The target is the VRR-NUC domain-containing protein from Nocardiopsis, and the binder is a nanobody, with residues numbered sequentially along each chain.

Target sequence: MTIADRAAPATETGTIENEIEAYLLESCRAVGFLCWKFTSPGRAGVPDRVVIAPQATVFVEVKRPGGRLRPLQEAVKAKMLRAGAAVYVVDSRSAVDALIAELAAD

Starting nanobody: EVQLQASGGGLVQAGGSLRLSCAASGSIAFFISGAWYRQSPGKERELVAKSRLGKTTYADSVKGRFTISNDAAKNTVDLQMNSLKPEDTAVYYCNARIYPTGSSDVDPDDVWGQGTQVTVSS

This is the structural model for those sequences.
Amino acid sequence: MTIADRAAPATETGTIENEIEAYLLESCRAVGFLCWKFTSPGRAGVPDRVVIAPQATVFVEVKRPGGRLRPLQEAVKAKMLRAGAAVYVVDSRSAVDALIAELAAD
Amino acid sequence: EVQLQASGGGLVQAGGSLRLSCAASGSIAFFISGAWYRQSPGKERELVAKSRLGKTTYADSVKGRFTISNDAAKNTVDLQMNSLKPEDTAVYYCNARIYPTGSSDVDPDDVWGQGTQVTVSS
């Protein structure tokens, strides 16, 4: 069991996820990428964010370290991948750094 | 730490189909890109198909016959090979750029799988 497997209070788990999402938003702003909240009215389970960069537009879901997508989120991700979308799950500041670096690379 | 396991190779008659799968073992955060290469005896390894940031690229010799895709349920990068020809006979290798879960290293791992033999008989 990792630290992520403990029965953490909802507030602590949500705080960690919020910090990673804020880091994603800040990192996108620093390099000039758009990072917008993504919603699909009437459809649950879509990724939280769409990141728009010159070379690609990708969807991003943020989770706490070691966190798993809920079953509905997994199903939505699978549909989006089949339709040709790029969908990423980031669970750490370093994963965010990696994604931003890839989007910024030519 | 992270290893790629390629599977799905074998012997098939010309005109047949095979599906190759490339699965990551270990804890991964996400795939950045996935690719399939192949190598015939006496030839250099060549790119067959690549998927990166939602975009796909195919060698001219396989366009319209092969399809690279991600399988989110299995966390694999798959190559569907249809209308196989004897010239497709080769060892097929998968390659991926991935980020392991919990890594503090910002550089992605560039990981190769072991080859899987595809033999197409006439």
């Amino acid at each position: 069991m990792t630290i992520a497997d403990r029965a953490a209070p909802a507030t602590e788990t949500g705080t960690i996820e919020n910090e990673i999402e804020a880091y994603l938003l800040e990192s996108c702003r620093a390099v000039g990428f758009l990072c917008w909240k993504f919603t699909s009215p009437g459809r649950a389970g879509v990724p939280d964010r769409v990141v728009i960069a010159p070379q690609a537009t990708v969807f991003v879901e943020v989770k706490r370290p070691g966190g798993r997508l809920r079953p509905l989120q997994e199903a939505v991700k699978a549909k989006m991948l089949r339709a040709g979308a790029a969908v990423y799950v980031v669970d750490s500041r370093s994963a965010v750094d990696a994604l931003i670096a890839e989007l910024a690379a030519d | 730490e992270v290893q790629l396991q390629a599977s799905g190779g074998g012997l098939v008659q010309a005109g047949g189909s095979l599906r190759l799968s490339c699965a990551a073992s270990g804890s991964i955060a996400f795939f950045i890109s996935g690719a399939w290469y192949r190598q015939s005896p006496g030839k250099e390894r060549e790119l067959v198909a690549k998927s990166r940031l939602g975009k796909t690229t195919y060698a001219d010799s396989v366009k319209g016959r092969f399809t690279i895709s991600n399988d989110a349920a299995k966390n694999t990068v798959d190559l569907q090979m249809n209308s196989l020809k004897p010239e497709d006979t080769a060892v097929y290798y998968c390659n991926a750029r991935i980020y392991p879960t919990g890594s503090s290293d910002v550089d992605p791992d560039d990981v190769w799988g072991q080859g899987t033999q595809v033999t197409v008989s006439s």

Every structure and every verdict below is a prediction model's view of the interface, and none of it has been measured in a lab.

What happens if the small G54, in the nanobody's second binding loop (CDR2), becomes a large aromatic residue, G54F? In the starting design, our first baseline, G54 only grazes the target's G84 and A86. The mutant is predicted to destabilize the complex. The model finds no placement of F54 that it trusts, so there are no new contacts to read. A likely reason is size: a bulky ring may not fit where glycine sat. The baseline stays as it was.

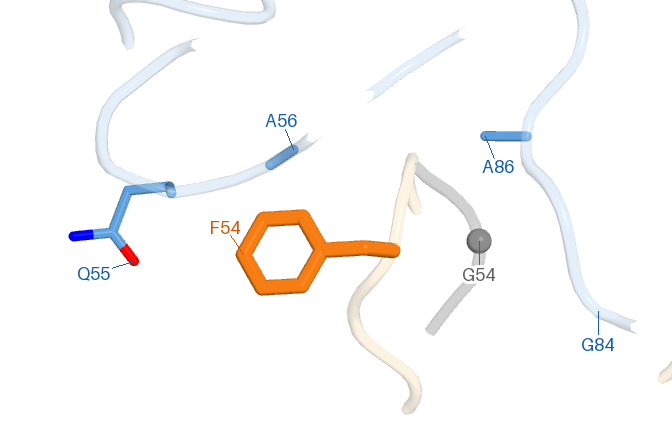
G54F, with the old residue in gray, the new one in orange and the target's Q55, A56, G84 and A86 in blue. Here and below, any dashes link polar atoms that lie close in one sampled model; a bond that most other predictions lack is treated as absent in the text.

Now move to the first binding loop, CDR1. There I32 rests against the target's E102 and touches little else. Would an aromatic ring do more, as in I32F? This mutant is predicted to stabilize the complex and becomes the new baseline. F32 reaches Y88, A98 and L99 as well as E102, perhaps because the larger aromatic side chain offers more greasy surface. The whole pose also shifts: the nanobody's Y99 gains a hydrogen bond to E102, while its F30 loses Y88.

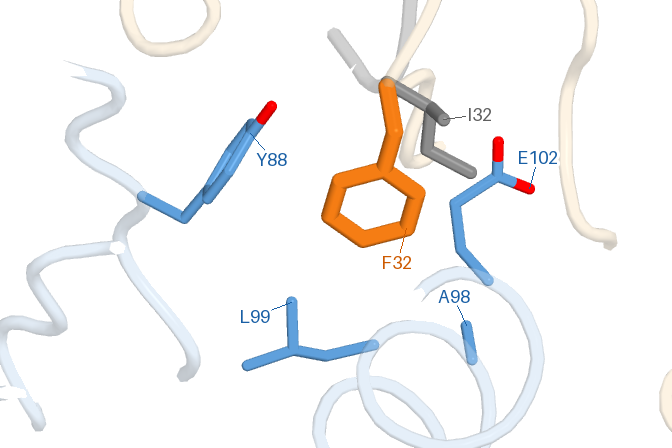
I32F beside the target's Y88, A98, L99 and E102.

Back at position 54, suppose the newcomer is smaller than phenylalanine and carries a negative charge: G54D. The glycine still does little, brushing the target's G84, A86 and Y88. Does the acid help or hurt? Neither, to any clear degree: the mutant scores level with the baseline, which is kept. D54 sits against A56 and hydrogen-bonds to the backbone of T57. Being compact, it may simply avoid the crowding suspected for phenylalanine, though its new contacts bring no predicted gain.

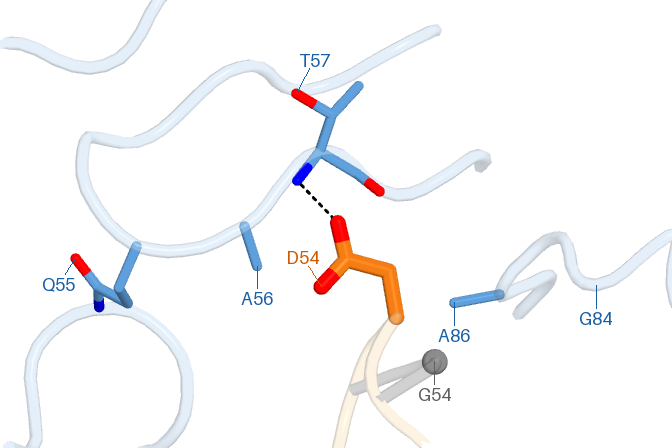
G54D beside the target's Q55, A56, T57, G84 and A86.

How much depends on the exact shape of a positive side chain? In CDR2, R52 forms a salt bridge with the target's E102 and hydrogen bonds to Q55 and to the backbone of E102. The substitution R52K keeps the charge but changes the group that carries it. It is expected to be a weaker binder, and the baseline holds. K52 merely skims E102 and D106, and the pose moves, with F30 gaining Y88, V89 and V90. Lysine has fewer hydrogen-bonding groups than arginine, so charge alone probably does not replace what R52 does.

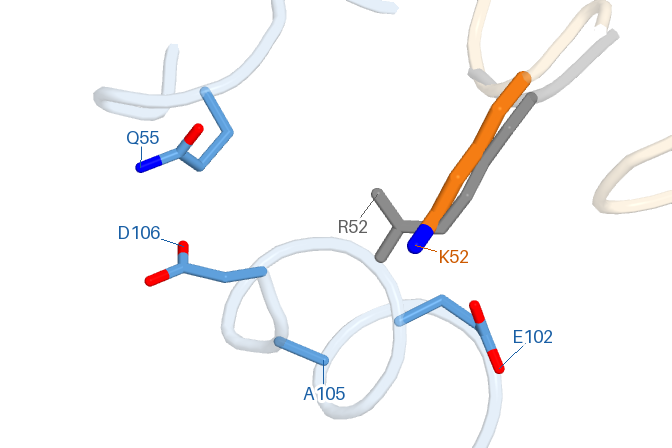
R52K beside the target's Q55, E102, A105 and D106.

Can three substitutions at once improve matters? Consider F30H + Y99W + V106Y, the first in CDR1 and the others in the third binding loop, CDR3. In the baseline, F30 packs against the target's A95; Y99 touches A98 and E102, with a hydrogen bond to the latter; and V106 lies against D97 and A101. Together, the changes score below the baseline, which is retained. H30 meets Y88, W99 meets S94 and A98, and Y106 meets A98 and A101 while hydrogen-bonding to E102. The pose shifts too, and L53 loses its contact with E102. New contacts evidently did not suffice, but the trio cannot show which substitution is to blame.

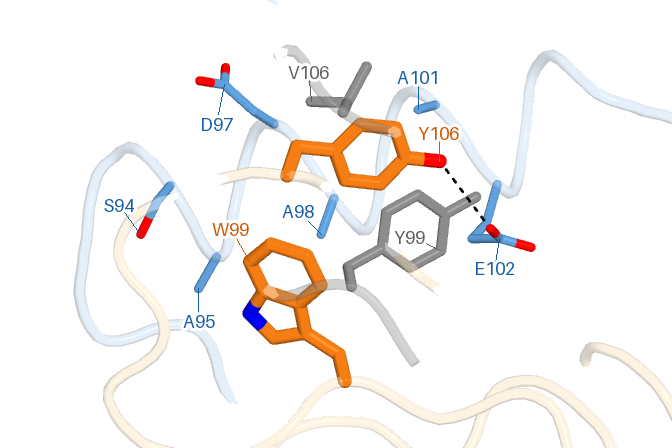
Y99W and V106Y beside the target's S94, A95, D97, A98, A101 and E102.

L53, in CDR2, nestles among the target's Q55, A56, Y88, E102 and L103. What should we expect from L53E, which puts a negative charge there? A steep drop: the mutant is predicted to weaken binding greatly, and the baseline survives. The model offers no dependable position for E53. Trading a greasy side chain for a charged one among A56, Y88 and L103 is a plausible cause, since burying a charge is costly.

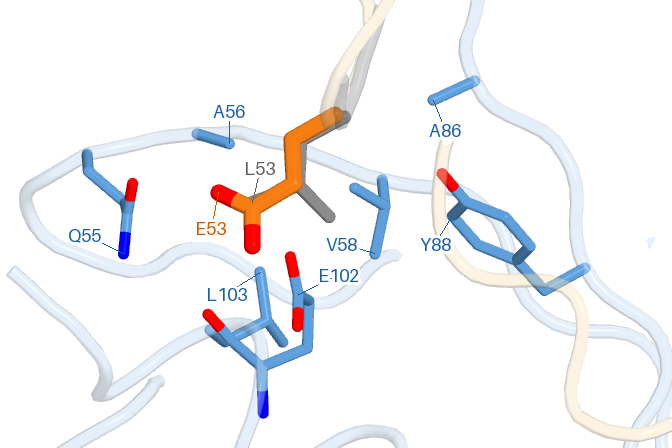
L53E laid onto the earlier design's pose, beside the target's Q55, A56, V58, A86, Y88, E102 and L103.

Can a residue matter if it touches nothing on the target? I98, in CDR3, has no steady contact there, and I98V merely trims it slightly. Even so, the mutant is predicted to strengthen binding, and it becomes the baseline. V98 makes no steady contact either. Elsewhere F30 gains Y88 and V89, while Y99 loses its hydrogen bond to E102 and the nanobody's D71 loses a salt bridge with K77. These mixed changes do not explain the gain.

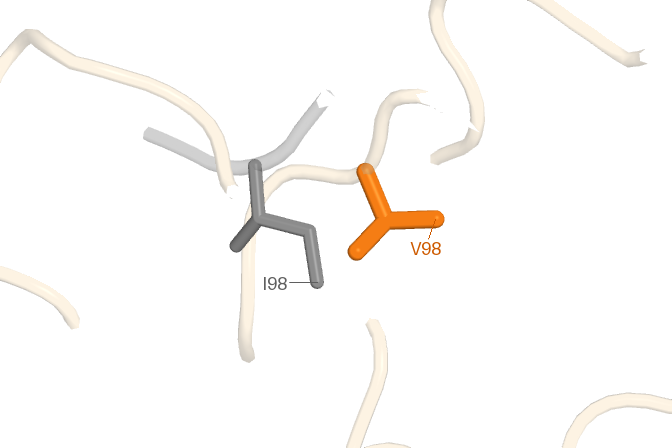
I98V, with no target residue close enough to be drawn.

Lysine has been tried in place of R52; what about an aromatic residue with no positive charge, R52Y? The arginine still has its salt bridge with the target's E102 and its hydrogen bonds to Q55 and the backbone of E102. The mutant scores far below the baseline, which therefore stands. Y52 has no pose the model will vouch for. Tyrosine cannot form the salt bridge with E102, and that loss is the simplest explanation.

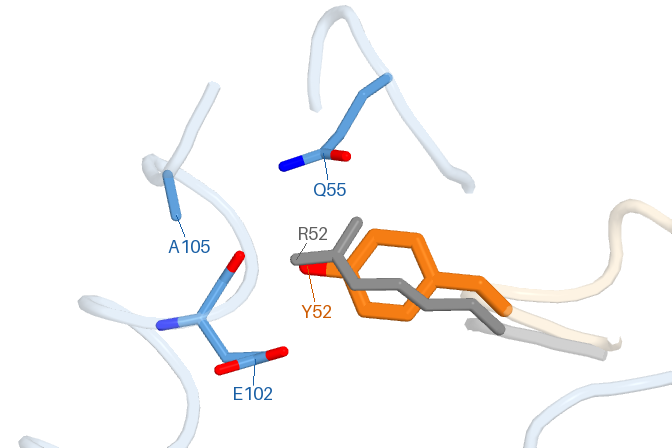
R52Y laid onto the earlier design's pose, beside the target's Q55, E102 and A105.

Y99, in CDR3, packs against the target's A95 and A98 and hydrogen-bonds to the backbone of S94. If Y99L gives up the ring and its hydroxyl, is the complex worse off? Not according to the model: the mutant is expected to be a stronger binder and takes over as baseline. Yet L99 just grazes A98, so the visible contacts shrink while the predicted standing rises. The interface offers no explanation.

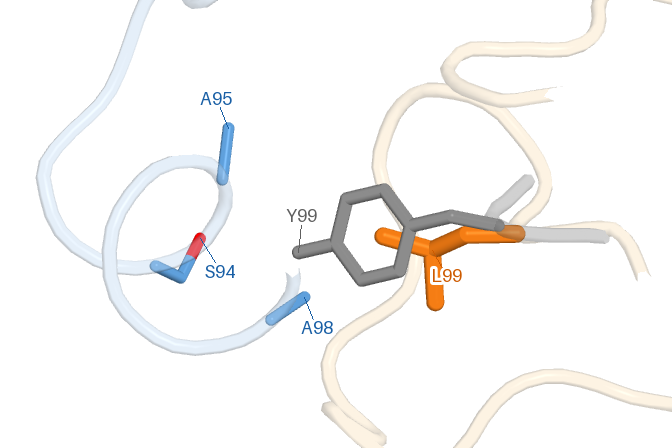
Y99L beside the target's S94, A95 and A98.

Next, a broader swap: F30W + F31A + R52H. F30 packs against the target's Y88, V90, A95 and A98, the backbone of F31 hydrogen-bonds to Y88, and R52 pairs with E102 through a salt bridge. Could a larger ring at 30 make up for the other two changes? The mutant is predicted to destabilize the complex severely, leaving the baseline in place. W30 does gain contacts with V89 and L99, plus a hydrogen bond to the backbone of V89, but A31 is left only brushing Y88. H52 keeps a hydrogen bond to E102 without the salt bridge. That lost charge pairing may contribute, though the three effects cannot be separated.

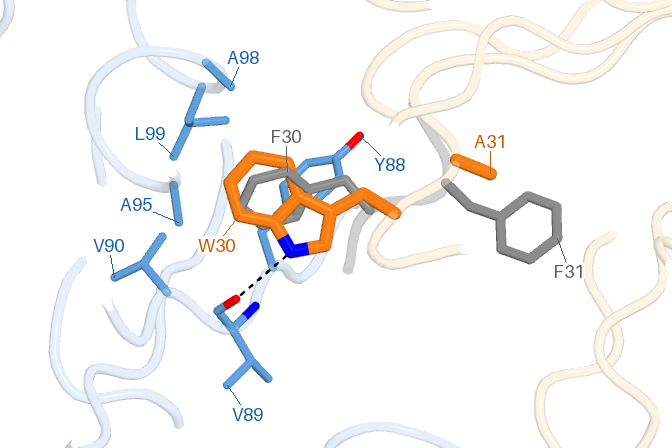
F30W and F31A beside the target's Y88, V89, V90, A95, A98 and L99.

What if polar side chains replace greasy ones, in F30Q + F32N + L99T? In the baseline, F30 covers the target's Y88, V90, A95 and A98; F32 covers Y88, L99 and E102; and L99 lightly meets A98. The mutant scores far below the baseline, which is kept. None of the three new residues can be placed with confidence. Losing two aromatic rings from a largely greasy patch is a reasonable suspect, but no single substitution can be singled out.

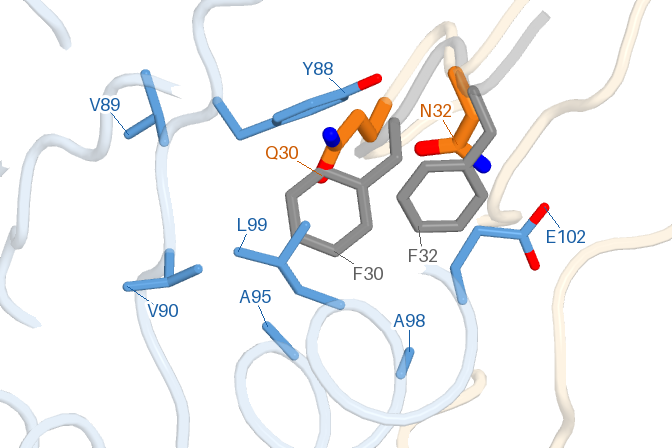
F30Q and F32N laid onto the earlier design's pose, beside the target's Y88, V89, V90, A95, A98, L99 and E102.

Return to G54, still just skimming the target's G84 and A86. Might tyrosine, a ring with a polar tip, be accepted as G54Y? The model says no, and emphatically: binding is predicted to weaken greatly, so the baseline is unchanged. Y54 has no trustworthy position. As with phenylalanine, sheer bulk is the likely problem, and a hydroxyl does not remove it.

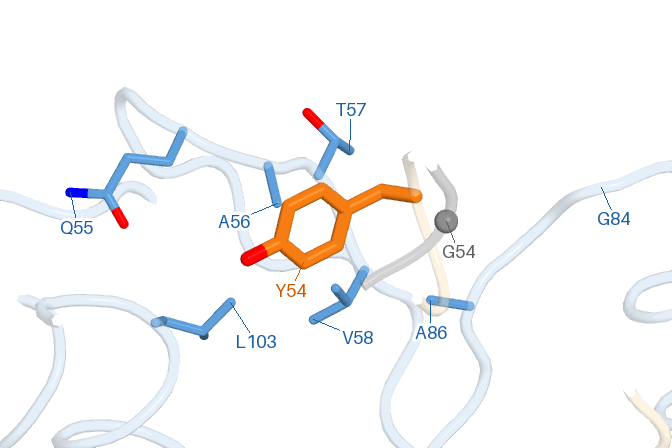
G54Y laid onto the earlier design's pose, beside the target's Q55, A56, T57, V58, G84, A86 and L103.

Does F32 still matter now that its surroundings have changed? It packs against the target's Y88, L99 and E102, and F32I restores the original isoleucine. The mutant is expected to be a much weaker binder, and the baseline stays. I32 keeps E102, and its backbone hydrogen-bonds to Y88, but the pose shifts: F30 loses V90 and A95, and the backbone of F31 loses its hydrogen bond to Y88. Isoleucine is greasy but lacks the ring, which suggests that the aromatic surface itself is useful.

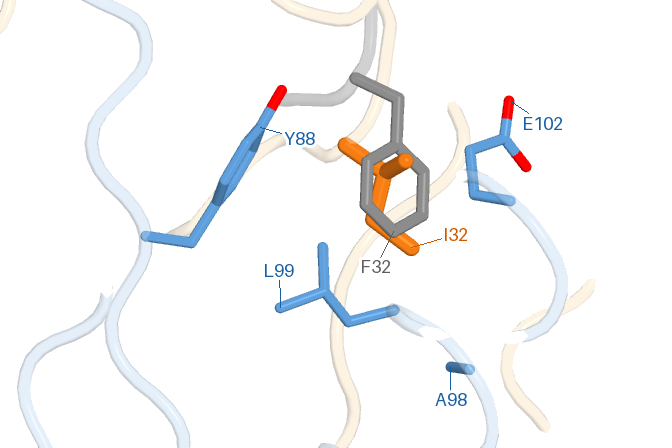
F32I beside the target's Y88, A98, L99 and E102.

And if F32, with those same contacts to Y88, L99 and E102, becomes a polar, uncharged residue, F32Q? Again the mutant falls far below the baseline, which carries on. Q32 cannot be placed reliably. Glutamine has neither the ring nor the greasy character, a poor exchange beside L99.

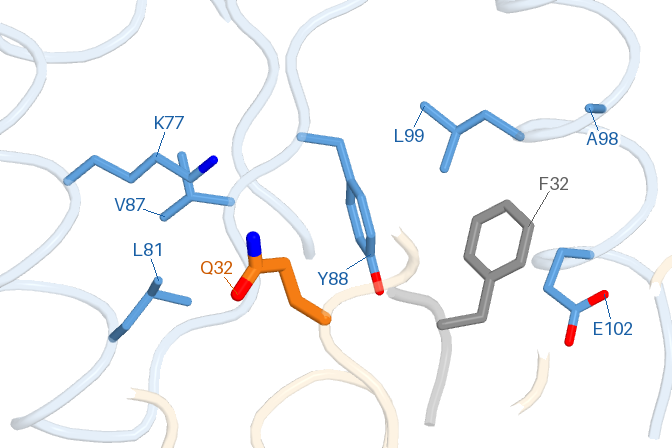
F32Q laid onto the earlier design's pose, beside the target's K77, L81, V87, Y88, A98, L99 and E102.

Consider now K55S + T56I + T101R. K55, in CDR2, hydrogen-bonds to the backbone of the target's Q55; its neighbor T56 and T101, in CDR3, make no steady contact. Is that hydrogen bond worth keeping? The mutant is predicted to stabilize the complex without it, and becomes the new baseline. S55 just grazes Q55, while I56 and R101 still lack steady contacts. The contacts leave the gain unexplained, and the credit cannot be divided among the three.

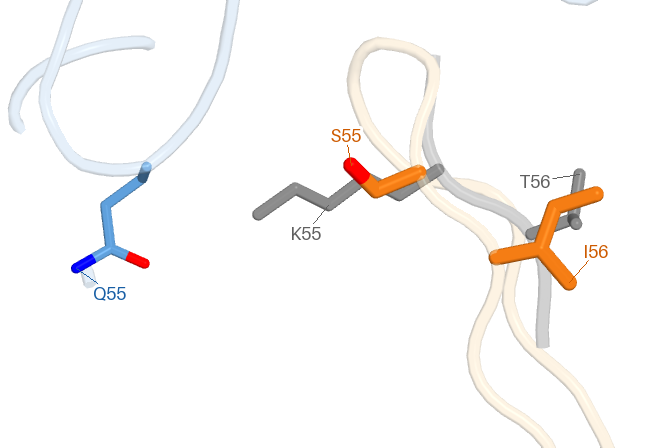
K55S and T56I beside the target's Q55.

Finally, what of S55R + L99Y + D105S? S55 and L99 only brush the target's Q55 and A98 respectively, and D105, in CDR3, has no steady contact. The mutant comes out about even with the baseline, so nothing is carried forward. Y99 packs more fully on A98, while R55 still only brushes Q55 and S105 touches nothing steadily. Meanwhile the backbone of F31 loses its hydrogen bond to Y88, and V106 loses A98. Gains and losses may roughly cancel.

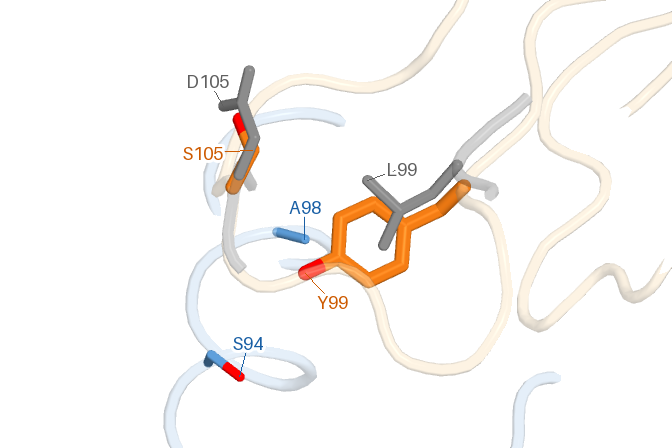
L99Y and D105S beside the target's S94 and A98.

The best design overall is therefore the last baseline, which carries I32F, K55S, T56I, I98V, Y99L and T101R and is predicted to be a far stronger binder than the start.

Final nanobody: EVQLQASGGGLVQAGGSLRLSCAASGSIAFFFSGAWYRQSPGKERELVAKSRLGSITYADSVKGRFTISNDAAKNTVDLQMNSLKPEDTAVYYCNARVLPRGSSDVDPDDVWGQGTQVTVSS

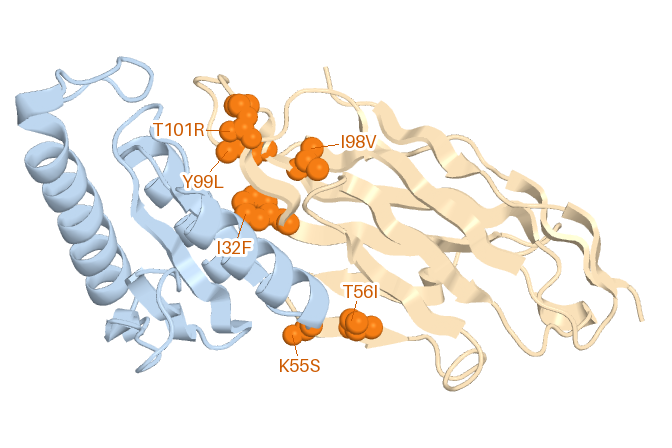
The whole final complex, with the target in pale blue, the binder in pale orange and the side chains that differ from the start as orange spheres.

What does this target want from a binder? The predictions favor a greasy, aromatic CDR1 set against the target's Y88, A95 and L99. Position 32 is the clearest case: phenylalanine beats isoleucine in both directions, and glutamine fails. F30 and the backbone of F31 also make contacts there, but both positions were changed only in combinations, so their own worth is less certain.

In CDR2, position 52 favors arginine, which answers the negative charge of E102; lysine falls short and tyrosine does much worse. R97 also pairs with E102, though it was never varied. Position 53 favors greasy leucine over glutamate. Position 54 should stay small: aspartate is tolerated, but large aromatic rings are best avoided.

CDR3 teaches more cautiously. Leucine at 99 beats tyrosine when changed alone, yet tyrosine returns at no clear cost alongside two other substitutions. Valine at 98 helps without touching the target, a reminder that counting contacts does not always foretell the model's verdict.